Side-chain substitutions in a minibinder against a bacterial cytoplasmic protein

The surface that the binder covered on its target, a bacterial cytoplasmic protein, was formed by helices and their neighbouring loops. It mixed aromatic side chains with positively charged arginines and lysines.

Target sequence: MRELDELFAALARSRFRSSFKLNAHDRAYLHAKGLSLIQDHARDFIAKRLAPAVIANDGKQTPYRGHPVFVAQHATACCCRGCLQKWHLIPAGRALSADEQAYVVRVLVHWLENVD

Starting sequence of the 93-residue binder: SRRARAIEALYSTAGQMPSIFLNTLDYDLFVKLIDQFLANAKIASLKLYKKHGKDMAKVAEAKNSSAEVKTQKMQDAFSAVENFSDDLEEELQ

Structure prediction before any mutation:
Amino acid sequence: MRELDELFAALARSRFRSSFKLNAHDRAYLHAKGLSLIQDHARDFIAKRLAPAVIANDGKQTPYRGHPVFVAQHATACCCRGCLQKWHLIPAGRALSADEQAYVVRVLVHWLENVD
Amino acid sequence: SRRARAIEALYSTAGQMPSIFLNTLDYDLFVKLIDQFLANAKIASLKLYKKHGKDMAKVAEAKNSSAEVKTQKMQDAFSAVENFSDDLEEELQ
């Protein structure tokens, strides 16, 4: 796991990762639901889709559309276990701990707080 | 240089791909963007083109498939674009 300031500085230097933006639909959804509810959605998505030790469609389990959290996952490299290992120093091959899940949710919420 | 222009074209092309999934799901446009990406990828790094190029190119095999299969193949190809892009940035450091 990384310090958020260090992580977001590294992400800002990546032309690919910094290119992700929310579209108008996802921005409206975020504003209508509010960040507290979106954070609850993120906890659920991370626990179910990313945290398990064995994942169907490994490397392809995070959609690119349908929720602002999915865009945030791709923008912050929290989209698959390989990305978590490379960018966040969280080992693949085991389930995410509760602390690691909370860390990922913190990263996603931070990115979402800075879209506007 | 030709390589520098190819690298700039890669980032421009990859930057258009997320909007396909967010707004249109336009398979034909996505395949055109993948073809452009691959042509520039070969110029930018033959090594990384050889590593990731087949995974990207597979999207075109879904031309006569259902919308659901096309969507899955576009997502698969874009995953390969993500991996190529991260590897290229590391190579350029």
């Amino acid at each position: 796991m990384r310090e958020l300031d260090e992580l977001f500085a590294a992400l800002a230097r990546s032309r690919f990762r910094s290119s992700f933006k929310l579209n108008a639909h996802d921005r409206a959804y975020l504003h209508a639901k509010g960040l507290s509810l979106i954070q609850d959605h993120a906890r659920d998505f991370i626990a179910k889709r990313l945290a398990p030790a064995v994942i169907a469609n490994d490397g392809k389990q995070t959609p690119y559309r349908g929720h602002p959290v999915f865009v945030a996952q791709h923008a912050t490299a929290c989209c698959c276990r390989g990305c978590l290992q490379k960018w966040h120093l969280i080992p693949a091959g085991r389930a995410l701990s509760a602390d690691e899940q909370a860390y990922v949710v913190r990263v996603l919420v931070h990115w979402l707080e800075n879209v506007d | 240089s030709r390589r520098a222009r190819a690298i700039e074209a890669l980032y421009s092309t990859a930057g258009q791909m997320p909007s396909i999934f967010l707004n249109t799901l336009d398979y034909d446009l996505f395949v055109k963007l993948i073809d452009q990406f691959l042509a520039n990828a070969k110029i930018a790094s033959l090594k990384l083109y050889k590593k990731h190029g087949k995974d990207m190119a597979k999207v075109a095999e879904a031309k006569n498939s259902s919308a659901e299969v096309k969507t899955q193949k576009m997502q698969d190809a874009f995953s390969a674009v993500e991996n190529f892009s991260d590897d290229l940035e590391e190579e350029l450091q």

All structures and outcomes here were computed rather than measured, so real binding may differ.

In the starting design, helix 1 and the loop after it ran along target R15, F16, F20, N23, Y64 and R65. Helix 4 shared part of that surface and also reached target S14, R17, K60, H74, K86 and W87. Each mutant was made from the best design so far and compared with it.

1. E89A scored below the starting design. On helix 4, binder E89 had rested against target S14 and formed hydrogen bonds with it and with the backbone of target R15 and F16. Alanine kept no lasting contact, and a hydrogen bond between binder N23 and target N23 also disappeared. A methyl group was probably too short to engage this part of the surface.

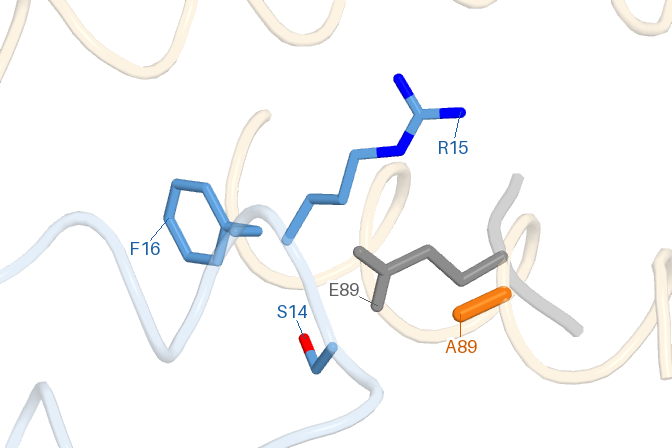
E89A beside target S14, R15 and F16, with the old side chain in gray, the new one in orange and target residues in blue. These views use one predicted model apiece and draw its polar contacts as dashes; the description keeps to bonds found in a majority of the models.

2. With D86Q, computed binding went down. Binder D86, on helix 4, had formed a salt bridge with target R17, lain against target K86 and W87, and hydrogen-bonded to that tryptophan. Glutamine could hydrogen-bond to target R17 and W87, but the salt bridge and packing were gone, as were some contacts around helix 1. A neutral amide seemed an inadequate replacement for a carboxylate beside an arginine.

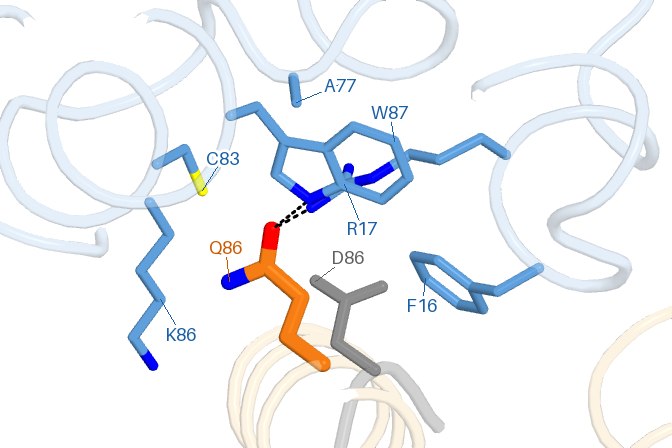
D86Q among target residues including R17, K86 and W87.

3. F21W+L25W+Q75A was a far poorer predicted binder than the starting design. Binder F21 on helix 1 and Q75 on helix 4 had both leaned on target Y64, while the binder's loop residue L25 met target R65. The mutant could not be placed reliably on the target, so its contacts were unknown. Crowding by the tryptophans or loss of the glutamine's packing could have contributed, but their effects could not be separated.

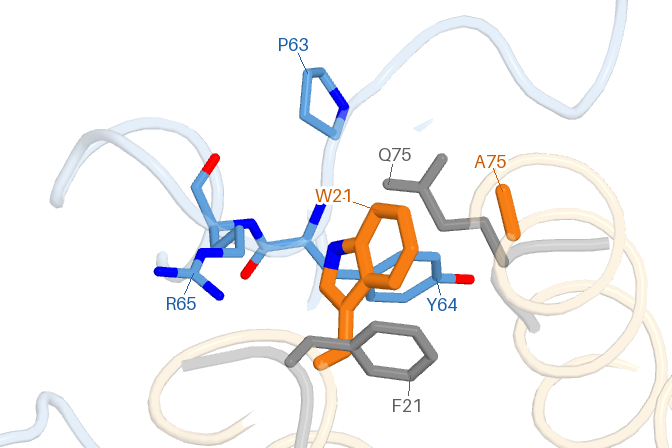
F21W and Q75A near target P63, Y64 and R65, with the mutant superimposed on the earlier design's pose.

4. L25W+D87Q+E90Y was expected to be a weaker binder than the starting design. Tryptophan in the binder's loop still lay against target R65, although binder L22 lost its contact there. On helix 4, D87 and E90 had each formed a salt bridge with target K86, whereas the glutamine only grazed it and the tyrosine found no steady partner. Both the lost charge pairing and the bulkier loop were plausible causes.

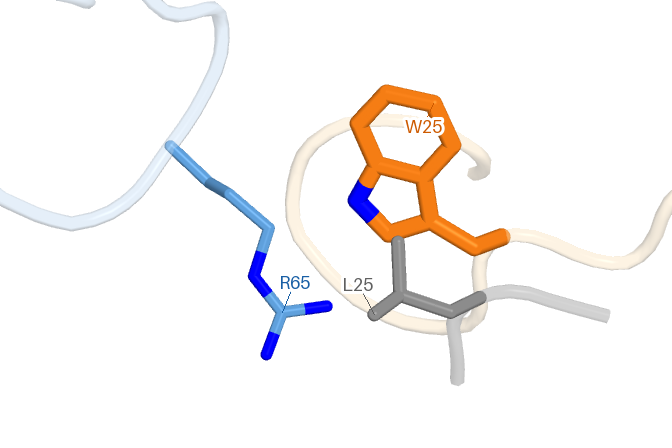
L25W next to target R65.

5. N83H scored far above the starting design and was carried forward. The asparagine, on helix 4, had made no lasting contact, and the histidine only brushed target C80 and C83. Nearby, the backbone of binder S79 and D86 gained hydrogen bonds to target Y64 and K86 respectively, while binder N23 lost its bond to target N23. Histidine may have helped seat the helix, but these modest changes did not explain so large a gain.

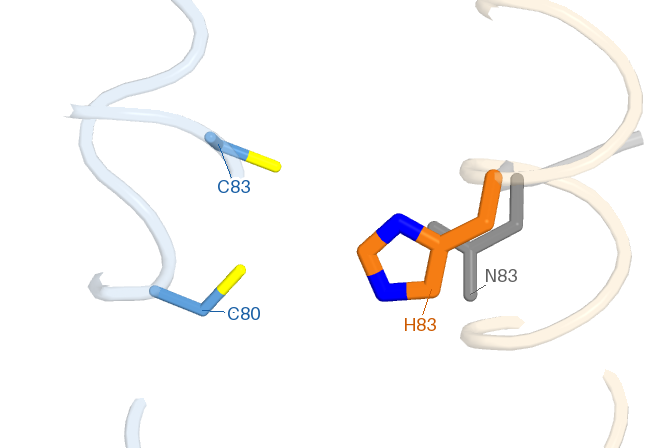
N83H beside target C80 and C83.

6. Computed binding went down sharply with G15Y+Q75M+E82N. Binder E82, on helix 4, had formed a salt bridge with target R17 and hydrogen bonds with target Y64 and H74, while touching target F16 and Y64. Asparagine retained only the F16 and H74 contacts. Binder Y15 settled against target S19, position 75 moved from target Y64 to Q61, and binder F21 and L22 lost contacts. The neutral, shorter residue at 82 was a reasonable suspect, though this mutant did not isolate it.

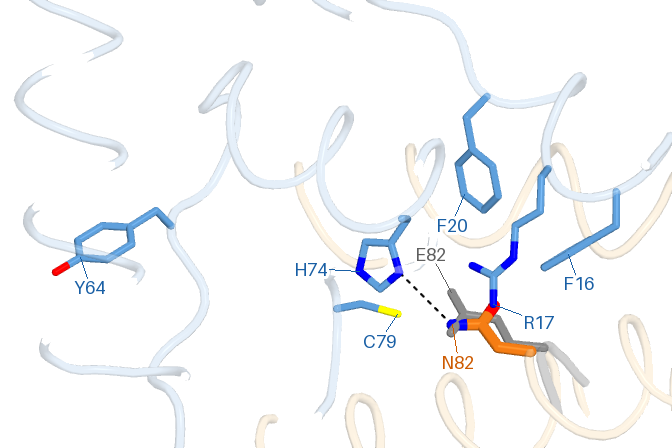
E82N surrounded by target residues including F16, R17, Y64 and H74.

7. E82D alone gave a much poorer predicted binder than the best design so far. Aspartate preserved the salt bridge to target R17, the hydrogen bond to target Y64 and the contact with target F16. Being shorter by a methylene group, it no longer bonded to target H74 or packed against Y64. Charge alone therefore appeared insufficient here, and the site probably needed glutamate's reach as well.

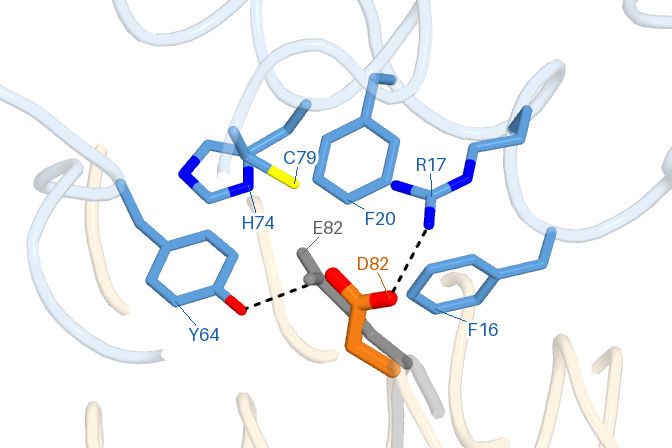
E82D with target F16, R17, F20, Y64, H74 and C79.

8. With L22Q, computed binding went up, and the substitution joined N83H in the best design so far. At the end of helix 1, leucine had touched target N23 and bonded to it through the binder's backbone. Glutamine kept these contacts and added a hydrogen bond to the backbone of target K21, which a hydrocarbon side chain cannot make. That bond may have accounted for the gain, together with the return of the hydrogen bond from binder N23 to target N23 and the salt bridge from binder D76 to target K60.

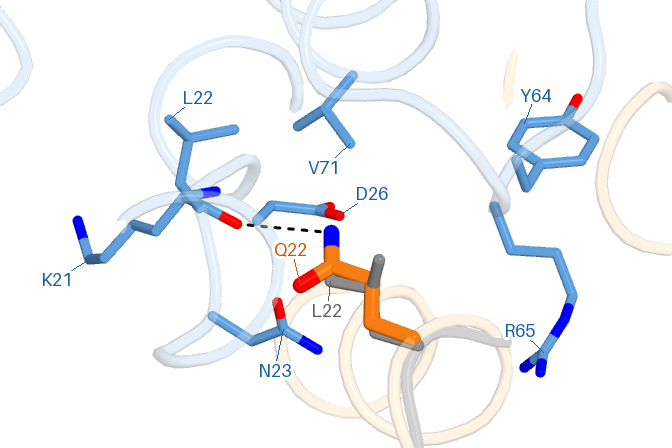
L22Q near target residues including K21, N23 and R65.

9. E8G+S12M+Q22H, all on helix 1, scored below the best design so far. Glycine gave up the salt bridge from binder E8 to target R15, and methionine lost the serine's faint contact with that arginine. Histidine stayed on target N23 and reached target V71, but lacked the bond to the backbone of target K21. Either polar loss could have mattered, as could glycine's tendency to destabilize a helix.

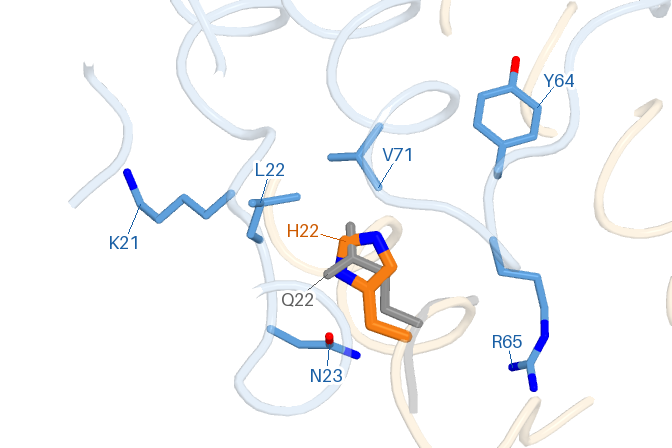
Q22H near target residues including K21, N23 and V71.

10. L25Y was expected to be a weaker binder than the best design so far. Tyrosine lay against target R65 just as the loop's leucine had, but binder Q22 no longer packed against target N23. An aromatic ring may have fitted this corner less comfortably and disturbed its neighbour. That reading agreed with both mutants containing L25W, although they carried other substitutions too.

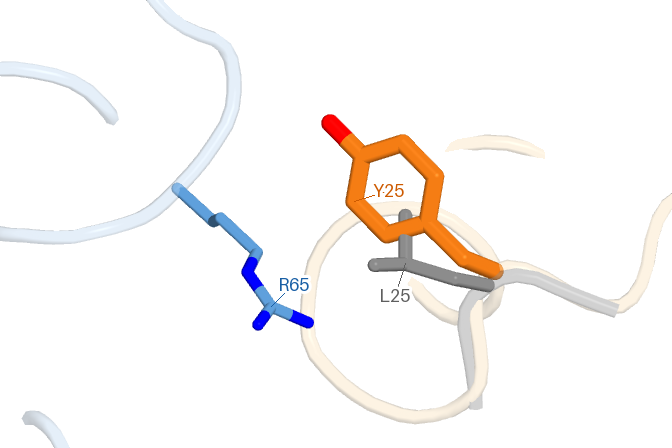
L25Y next to target R65.

11. S12E left computed binding about the same and was not kept. Serine and glutamate alike made only glancing contact with target R15 from helix 1. Placing an acid near an arginine did not produce a salt bridge, which requires suitable distance and orientation as well as opposite charges.

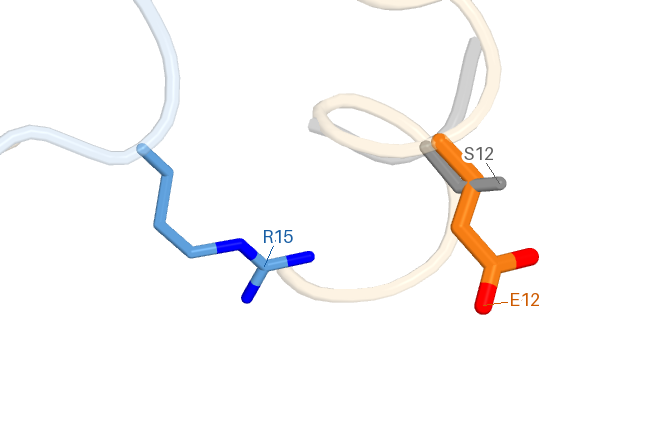
S12E beside target R15.

12. Q22L+D86Y+E90M scored far below the best design so far. Leucine removed the hydrogen bond to the backbone of target K21, reversing a substitution that had helped on its own. On helix 4, tyrosine still lay against target K86 and W87 but lost the aspartate's hydrogen bonds and its salt bridge to target R17. Methionine gave up the pairing with target K86. The large drop probably reflected several polar losses together, in unknown proportions.

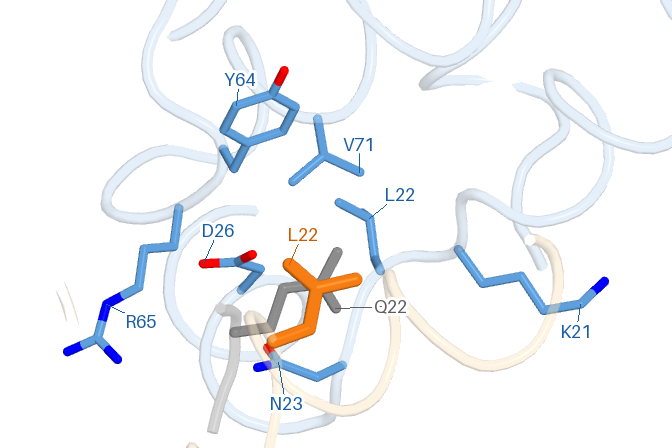
Q22L among target residues including K21, N23 and R65.

13. D76S scored about level with the best design so far, which stayed unchanged. Serine on helix 4 remained against target K60 without the aspartate's salt bridge. This ion pair apparently contributed little, as often happens when water competes well for both charges.

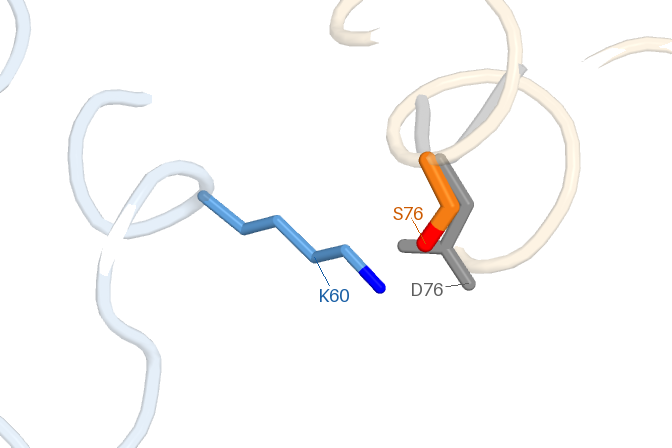
D76S beside target K60.

14. P18Q+N23G+D76W was a better predicted binder, and all three substitutions were carried forward. On helix 1, glutamine kept the proline's contact with target F20 and added a hydrogen bond to target S19. In the loop, glycine exchanged the bond to target N23 for one from its own backbone to target R65. Tryptophan lost the salt bridge to target K60 but spread across both K60 and N57. Binder Q75 also gained contacts with target P63 and Y64, while a few contacts elsewhere lapsed. A more regular helix, a more flexible loop or broader packing could each have helped, and none could be credited alone.

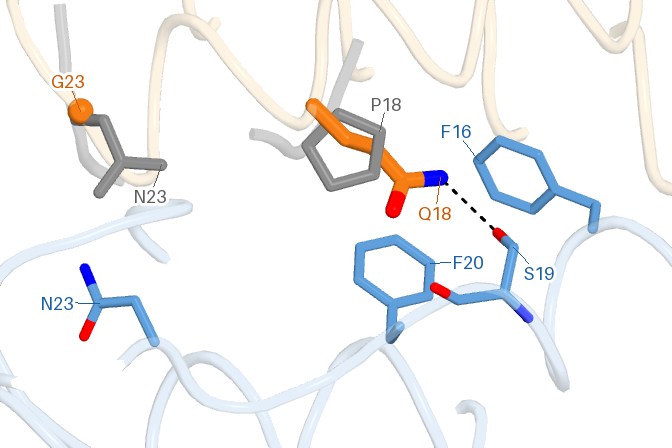
P18Q and N23G with target F16, S19, F20 and N23.

15. With D87W, computed binding was essentially unchanged, and the aspartate was retained. The salt bridge from this helix 4 position to target K86 gave way to packing between the new ring and the same lysine. Either that packing compensated for the lost charge, or the ion pair had mattered little.

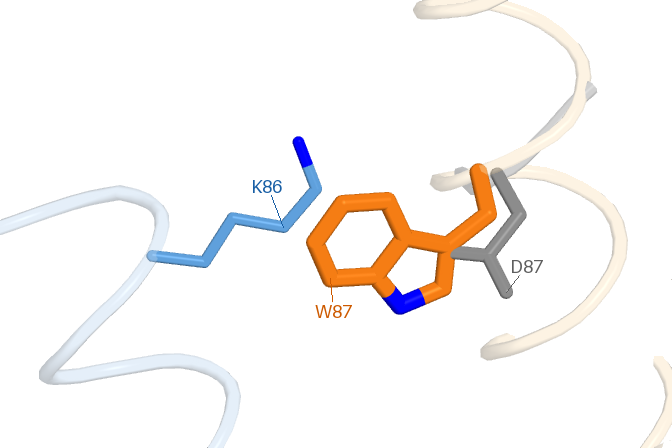
Binder substitution D87W next to target K86.

16. F78P was expected to be a far weaker binder than the best design so far. Binder F78 had nestled among the aromatic rings of target F16, F20 and Y64, and without it no dependable arrangement of the complex emerged. Proline removed a large hydrophobic surface and, lacking a backbone amide hydrogen, probably distorted helix 4 too. These two effects could not be told apart.

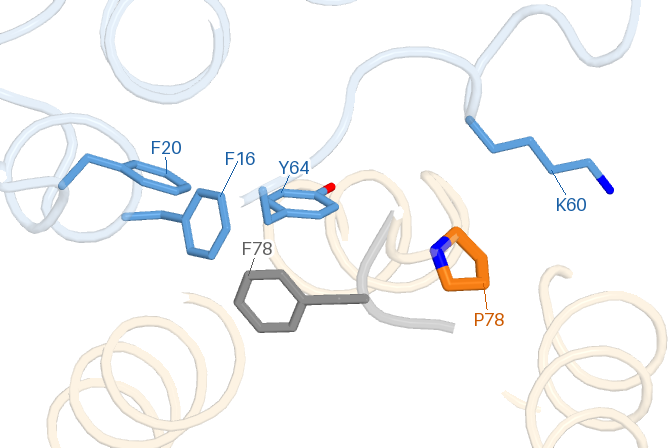
F78P near target F16, F20, K60 and Y64, with the mutant superimposed on the earlier design's pose.

17. E89H scored about the same as the best design so far and was not adopted. Histidine lost the glutamate's hydrogen bonds to target S14 and the adjoining backbone, but rested against target R13, S14 and W87. Set beside the drop with alanine in an earlier background, this suggested that the position needed a side chain able to reach the target, though not necessarily a charged one.

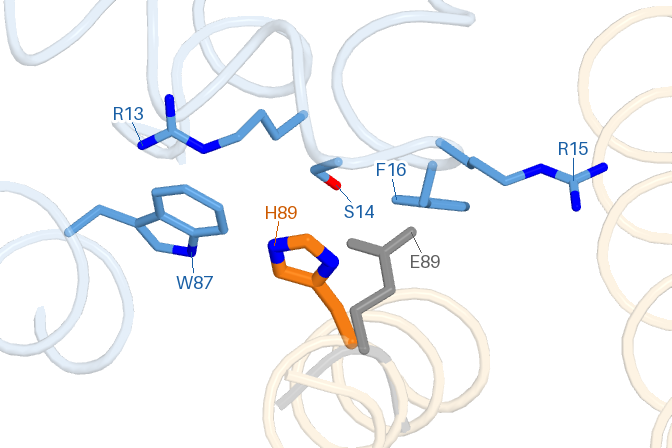
E89H with target R13, S14, R15, F16 and W87.

The best design overall was mutant 14, which carried P18Q+L22Q+N23G+D76W+N83H and scored far above the starting design. In its confidently predicted interface, binder H83 hydrogen-bonded to the backbone of target G59, and binder Q22 to the backbone of target Y64 in place of K21. The partners of both residues had thus shifted since their introduction.

Final sequence: SRRARAIEALYSTAGQMQSIFQGTLDYDLFVKLIDQFLANAKIASLKLYKKHGKDMAKVAEAKNSSAEVKTQKMQWAFSAVEHFSDDLEEELQ

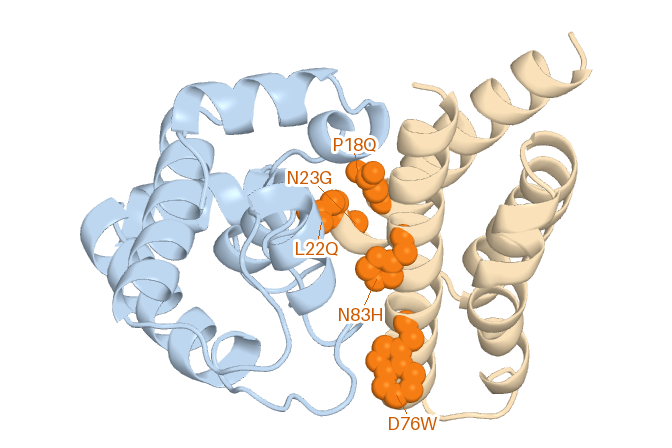
The whole final complex, with the target in pale blue, the binder in pale orange and the side chains that differ from the start as orange spheres.

Against this target, the predictions favored an interface built around binder helix 4. Its core was a phenylalanine at 78 among target F16, F20 and Y64, a glutamate at 82 reaching target R17, Y64 and H74, a histidine at 83, and an aspartate at 86 between target R17 and W87. They also favored glutamine at binder position 22, leucine over tyrosine at 25, and binder Q18, G23 and W76 as a set. Binder position 89 accepted glutamate or histidine, and positions 12, 76 and 87 tolerated the changes of charge tried singly. The predictions argued against shortening binder E82, neutralizing D86, trimming E89 to alanine, placing an aromatic ring at 25 or putting proline at 78.